Biochemist: A phenylalanine on a loop stands out at this site. What protein does it belong to?

Structural biologist: A TfoX N-terminal domain-containing protein from Candidatus Levybacteria, possibly just one domain of it. All structures and outcomes here come from computation, not from experiment.

Biochemist: The target sequence is MELKDLLVEQIETLGQIRFSNSFGWICVYTGKNLFAGYKVVDNNILLLWLILSPDEFKNSLDEGFIKFDFGKTWAEIEITGEDDIQRIIPFLKNAFDYSKEREQIKKLK

The starting minibinder is SEEIKKEVLSMSDEELEEEFLEALSYPAFRKYAKISYDEFLKEMRKQGIKPSDLTLKDFLRYLKKVLPDAVKMFLEFLESQ

Computed backbone of the complex, before any changes:
Amino acid sequence: MELKDLLVEQIETLGQIRFSNSFGWICVYTGKNLFAGYKVVDNNILLLWLILSPDEFKNSLDEGFIKFDFGKTWAEIEITGEDDIQRIIPFLKNAFDYSKEREQIKKLK
Amino acid sequence: SEEIKKEVLSMSDEELEEEFLEALSYPAFRKYAKISYDEFLKEMRKQGIKPSDLTLKDFLRYLKKVLPDAVKMFLEFLESQ
Repeated sequence: MELKDLLVEQIETLGQIRFSNSFGWICVYTGKNLFAGYKVVDNNILLLWLILSPDEFKNSLDEGFIKFDFGKTWAEIEITGEDDIQRIIPFLKNAFDYSKEREQIKKLK
Repeated sequence: SEEIKKEVLSMSDEELEEEFLEALSYPAFRKYAKISYDEFLKEMRKQGIKPSDLTLKDFLRYLKKVLPDAVKMFLEFLESQ
């Protein structure tokens, strides 16, 4: 099973998921809420970015993420093995859950 | 999704262009915008339309109609700045 297939499998366990190509990324939505994106860079190398809550963004920097240039709490990581998939699972769940919080905040404005 | 398409279609062409030009002011976005524009040119060539006949407005109308998720993504980029 390729790393992409493992990543997609983890993403799809979160809930209702939709994938869409935008600007060279495979972007990941729940409903209309964007929370992640990935691309295949080479055989067995993926780039992943996540839109994390501020606290989890800070935690992610201790786990090998770096700031992704698209925003303040956008974090990116290179995935090269199954251990990387396991390490990112908590952050993937945070991005998914945080996307719903961001939607609620937008509605109150 | 249909919700995103409705949201994006409610934007005027002038508003969409203004927002896209603002996004292009950020180096982080330009690289990926070029990828999308090259894909647009490729699609237009399949339809027999020369690049010299195309404008930024044509590209943005294409995104709005055919790829509303791309519009949503660059608006999210701007919101995150």

How do they meet?

Structural biologist: Binder helices 3 and 5 surround that residue, the target's F23, and also reach its F70. Acidic side chains on helix 5 pair with the target's R18, R102 and K106.

Biochemist: What does F29L+Y32D+D69Y do to the binder?

Structural biologist: It is predicted to bind much worse, with no reliable pose. Binder F29 and Y32 originally pack against target F23, while binder D69 pairs with target R18 and hydrogen-bonds to S20. Losing aromatic surface or that charge could each matter.

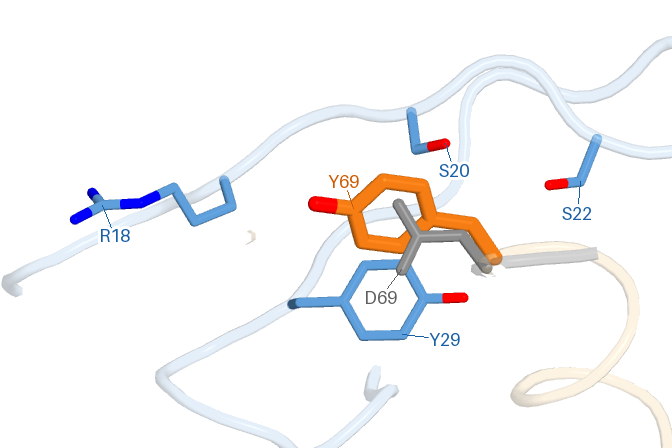
D69Y near target R18, S20 and Y29, with the old side chain gray, the new one orange and target residues blue. Throughout, dashed lines are the polar contacts of just the one model drawn; the text follows the consensus of the predictions, so the two can differ.

Biochemist: And I4Q+A70L+M73I?

Structural biologist: This design comes out far behind in the prediction, and its placement is uncertain. Binder I4 normally rests on target Y29 and K32, and A70 and M73 on target F23. Bulkier or branched side chains may crowd that ring.

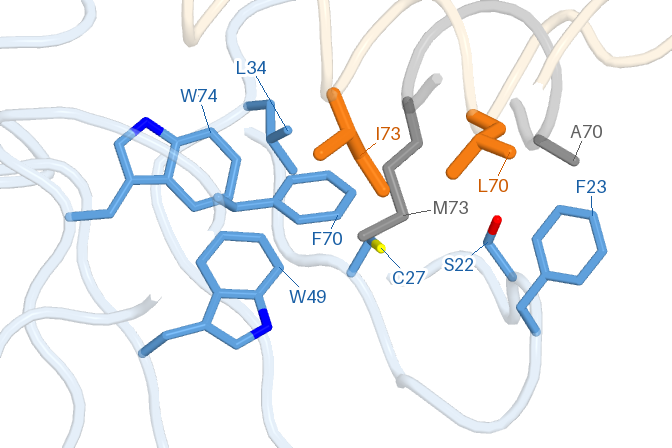
M73I and A70L near target S22, F23, C27 and W49.

Biochemist: How about A28V+Y32V+F77M+Q81A?

Structural biologist: The predicted effect is strongly negative, leaving no trustworthy pose. All the replaced residues contact target F70, with Q81 hydrogen-bonding to its backbone, so the edits may jointly disrupt that patch.

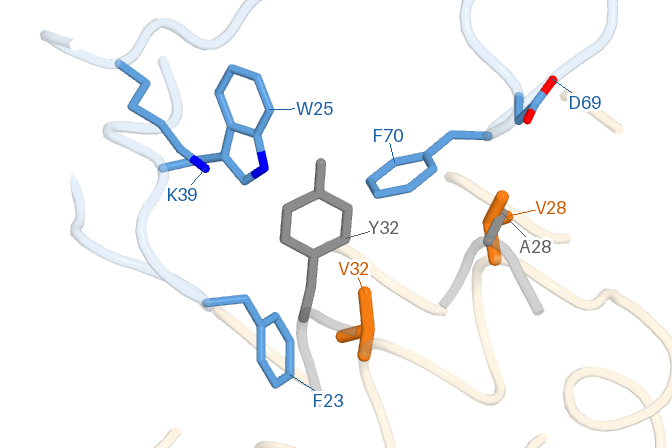
Y32V and A28V near target F23, W25, D69 and F70.

Biochemist: What happens with E3D+A28G+E79K+Q81D?

Structural biologist: It is a much poorer predicted binder, without a dependable pose. E79K puts a positive charge where a salt bridge to target K106 forms, and A28G removes a methyl group lying against target F70. Neither is tested alone.

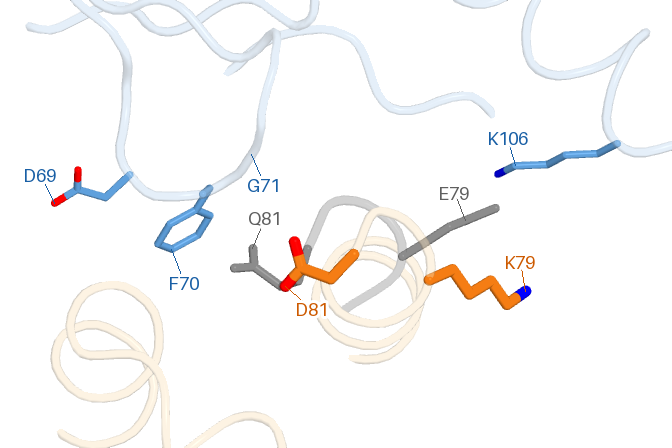
Q81D and E79K, overlaid on the earlier pose, near target F70, G71 and K106.

Biochemist: And I35L+F74H?

Structural biologist: Far inferior by the score, with no clear placement. Binder I35 only grazes the target, whereas F74 packs against target F23. A polar histidine may suit that greasy contact poorly.

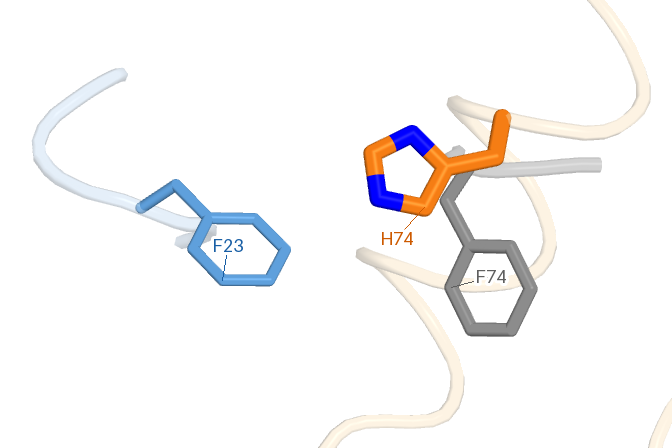
F74H beside target F23.

Biochemist: What about S36E+F74M?

Structural biologist: It is predicted to bind better and becomes the parent sequence. Binder E36 keeps the serine's packing on target F23 and adds a hydrogen bond to its backbone, while M74 only brushes the ring. The longer reach of glutamate plausibly helps, though the edits come together.

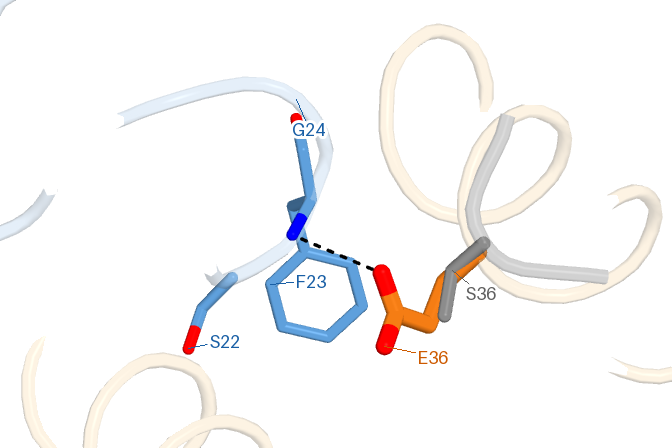
S36E beside target S22, F23 and G24.

Biochemist: How does D69S+E76A+E79K fare?

Structural biologist: It falls far behind in the prediction and has no reliable pose. The edits remove the carboxylates that pair with target R18, R102 and K106, so lost charge complementarity is a likely cause.

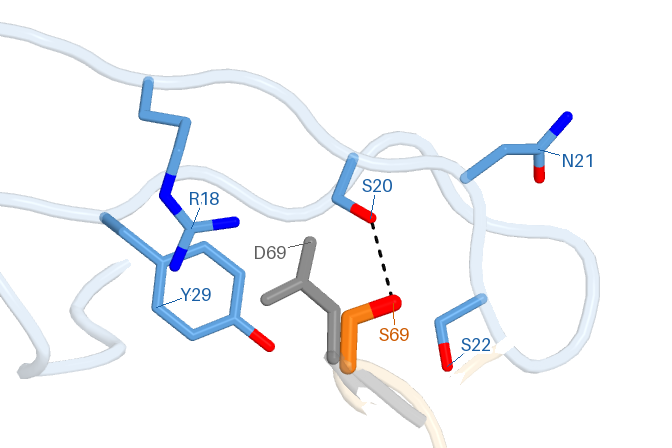
D69S near target R18, S20 and Y29.

Biochemist: And Y32A+M73L?

Structural biologist: A poorer predicted binder. Binder A32 keeps target F23 but loses the tyrosine's contacts with W25 and F70. Binder L73 keeps target S22 and F23 but misses C27, W49 and F70. The thinner packing may explain it.

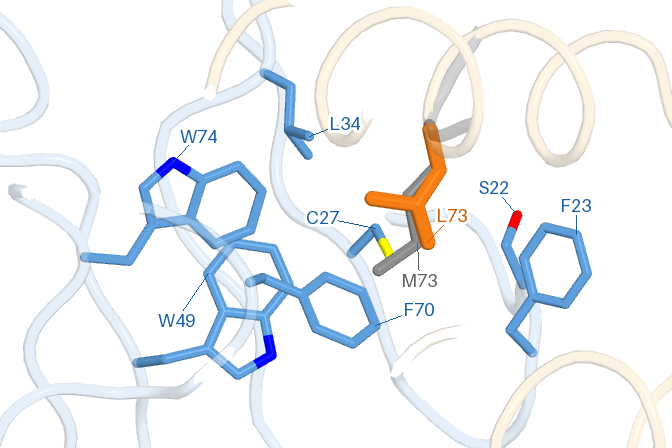
M73L near target S22, F23, C27, W49 and F70.

Biochemist: What about S10A+Y32A+K72A+M73L?

Structural biologist: The predicted effect is negative. Binder position 10 makes no lasting contact, and K72A removes a positive charge near target K106. Binder E7 gains a salt bridge to target K32, E76 reaches target W74, and A32 touches target F70. Yet L73 again covers less than methionine, and the gains apparently fall short.

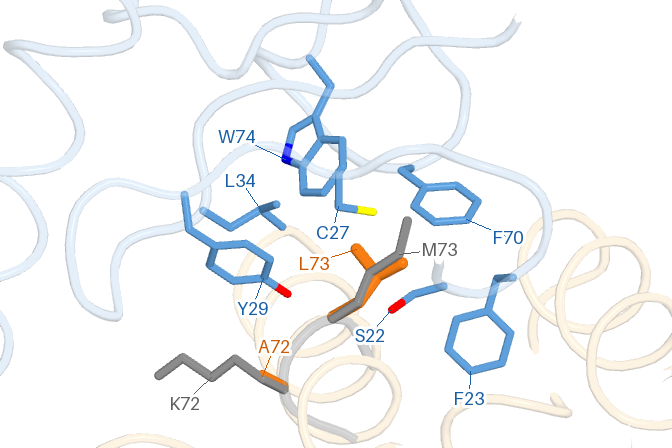
M73L and K72A near target S22, F23, Y29 and F70.

Biochemist: And E19L+Y32A+L67K+M73L?

Structural biologist: This one is superior by the score, and all its edits enter the parent sequence. Binder A32 packs on target F23, L73 now reaches target F70 and W74 as well as S22 and F23, and I35 gains target G24, although S1 loses target R18. Since Y32A+M73L alone falls behind, E19L and L67K together make the difference. L19 has no lasting target contact and K67 only grazes target N21, so they may act through the binder's own fold.

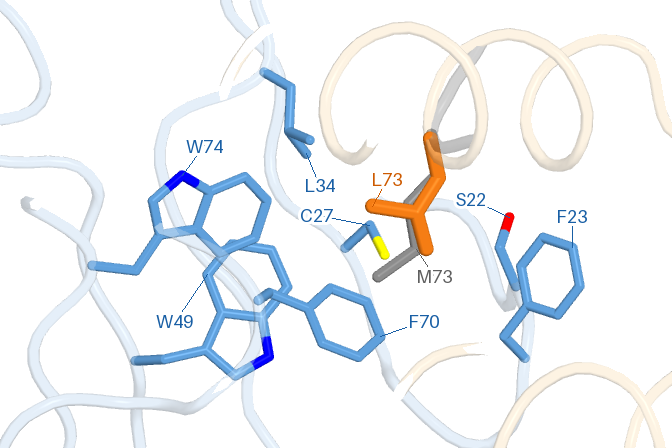
M73L near target S22, F23, F70 and W74.

Biochemist: What does S1D+A28F give?

Structural biologist: A much poorer predicted binder. Binder D1 touches target R18 without forming a salt bridge. F28 adds target F68 to the alanine's contacts with D69 and F70, but binder S80 loses its packing on target W74. The large ring may shift the binder out of position.

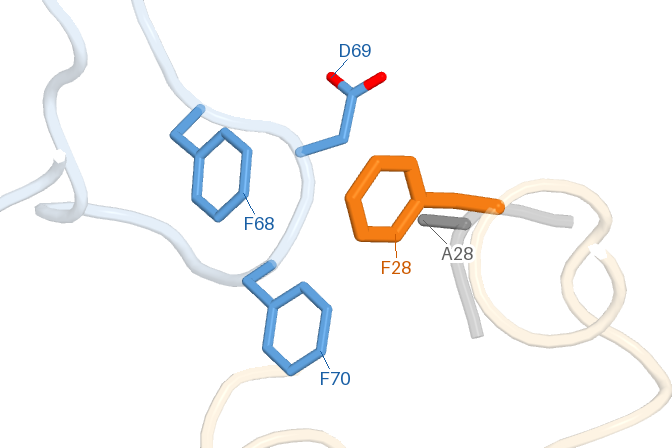
A28F beside target F68, D69 and F70.

Biochemist: And E76L+Q81F?

Structural biologist: It is predicted to bind far worse, and its pose is unresolved. Leucine cannot replace binder E76's salt bridges to target R102 and K106, and phenylalanine's side chain cannot hydrogen-bond to the backbone of target F70 as glutamine's can.

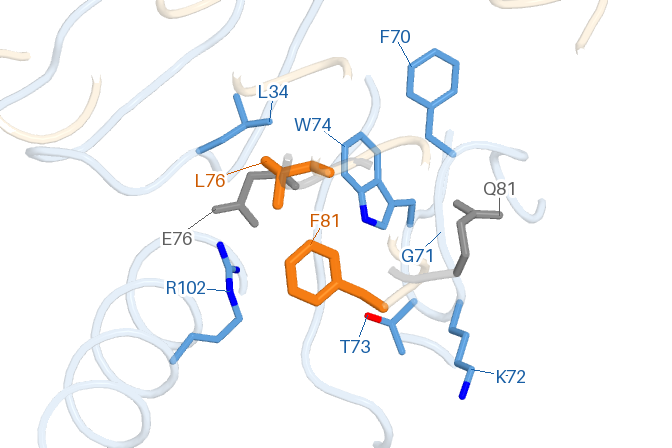
E76L and Q81F near target L34, F70, W74 and R102.

Biochemist: How about L21N+K50D+F59M?

Structural biologist: It comes out ahead in the prediction and is the new parent sequence. None of these positions contacts the target consistently, before or after. Binder F20 gains packing on target F23 while I35 loses target G24. That suggests a small rearrangement, but the contacts do not settle the cause.

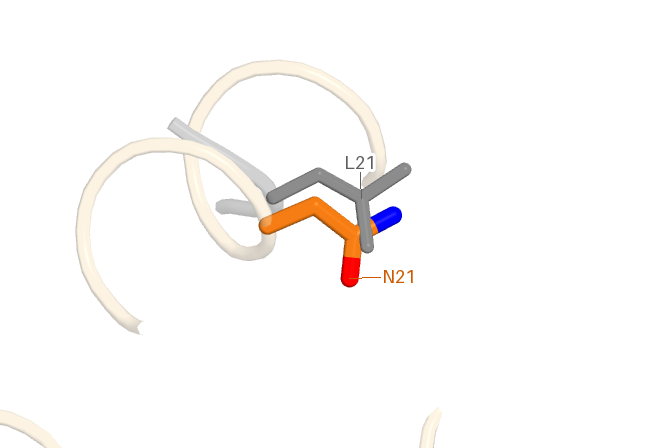
L21N, with no target residue close enough to be drawn.

Biochemist: What happens with E3Q+E36D+A70E+E76H?

Structural biologist: The predicted effect is strongly negative, with no credible pose. In the parent sequence, E3 lies against target K32. Aspartate at 36 may be too short to reach the backbone of target F23, A70E puts a charge beside that ring, and E76H gives up the carboxylate facing target R102 and K106.

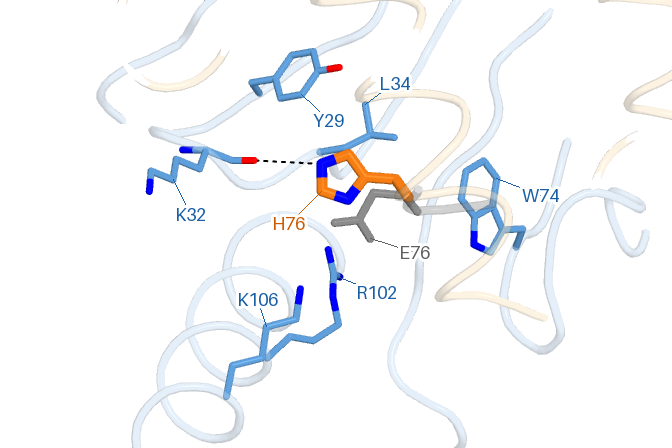
E76H near target L34, R102 and K106.

Biochemist: And A70L+L73S+S80E?

Structural biologist: Far inferior by the score, again without a reliable placement. Binder A70 sits close enough for a backbone hydrogen bond to target S22, so leucine may not fit. L73S removes hydrophobic cover from target F23, and S80E replaces the hydroxyl that bonds to target W74.

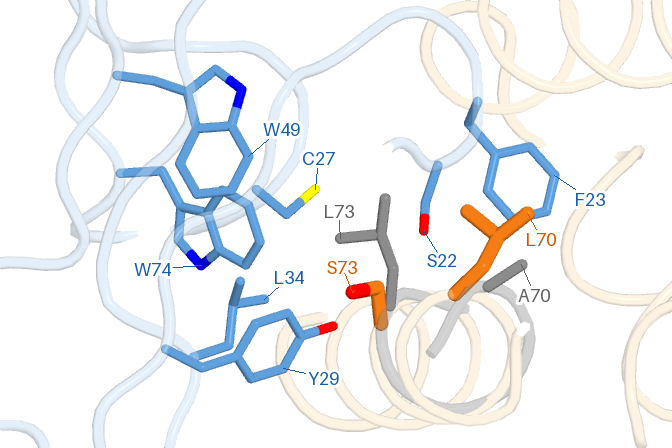
L73S and A70L, overlaid on the earlier pose, near target S22, F23 and W74.

Biochemist: What about S1F+A33E+D69E+E79Y?

Structural biologist: It is predicted to bind much worse. Binder F1 packs on target R18, and position 33 still only grazes target F23. E69 keeps the salt bridge to target R18 but loses the hydrogen bond to S20, and Y79 touches target K106 without pairing charges. Binder I35 regains target G24, while A70 loses its bond to target S22. The added packing seems not to replace the polar contacts.

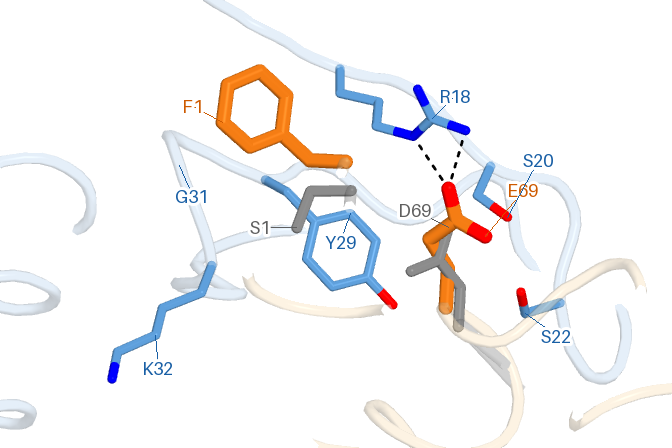
D69E and S1F near target R18, S20, Y29 and K32.

Biochemist: And I4E+E36S+A70S+L73M?

Structural biologist: It comes out far behind in the prediction. Binder E4 gains a salt bridge to target R18 but leaves Y29, S70 hydrogen-bonds to target S22, and M73 adds target C27 and F70. However, S36 loses the bond to target F23's backbone, binder F20 comes off that ring, and E3 leaves target K32. Those losses may outweigh the gains.

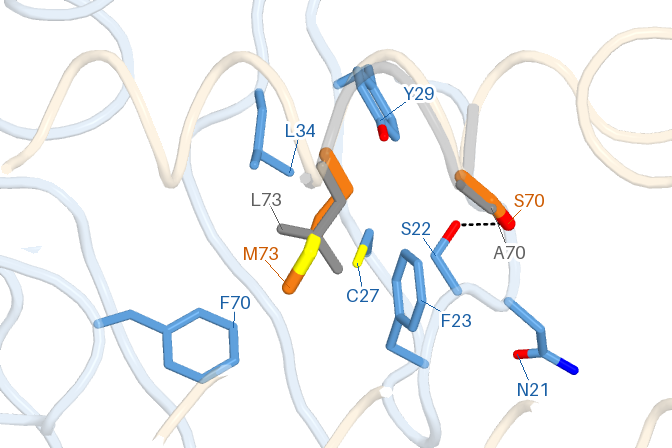
L73M and A70S near target S22, F23, C27 and F70.

Biochemist: Which design is best overall?

Structural biologist: The one carrying E19L+L21N+Y32A+S36E+K50D+F59M+L67K+M73L+F74M. It is a far better predicted binder than the start, with a confidently modelled interface.

Its sequence is SEEIKKEVLSMSDEELEELFNEALSYPAFRKAAKIEYDEFLKEMRKQGIDPSDLTLKDMLRYLKKVKPDAVKLMLEFLESQ

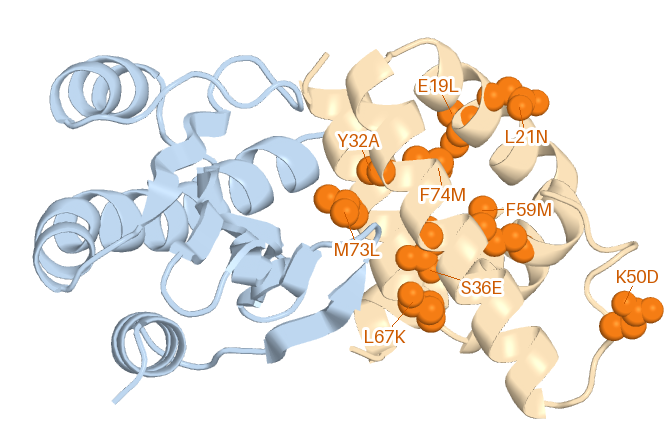
The final complex, with the target pale blue, the binder pale orange and side chains that differ from the start as orange spheres.

Biochemist: So what does this target want from a binder?

Structural biologist: The predictions favor a hydrophobic cradle for target F23, built from binder F20, F29, A32, I35, A70 and L73, with E36 bonding to the target backbone. They favor small A28 and aromatic F77 against target F70, and nonpolar I4 on target Y29. Binder D69 supplies the acid for target R18 and S20, and E76 and E79 do so for target R102 and K106. Binder S80 and Q81 add hydrogen bonds to target W74 and the F70 backbone.

The predictions disfavor designs that remove those acids, enlarge binder positions 28 or 70, or put histidine at 74 or serine at 73. Every design combines edits, so these preferences are inferences, and positions away from the interface can also change the predicted outcome.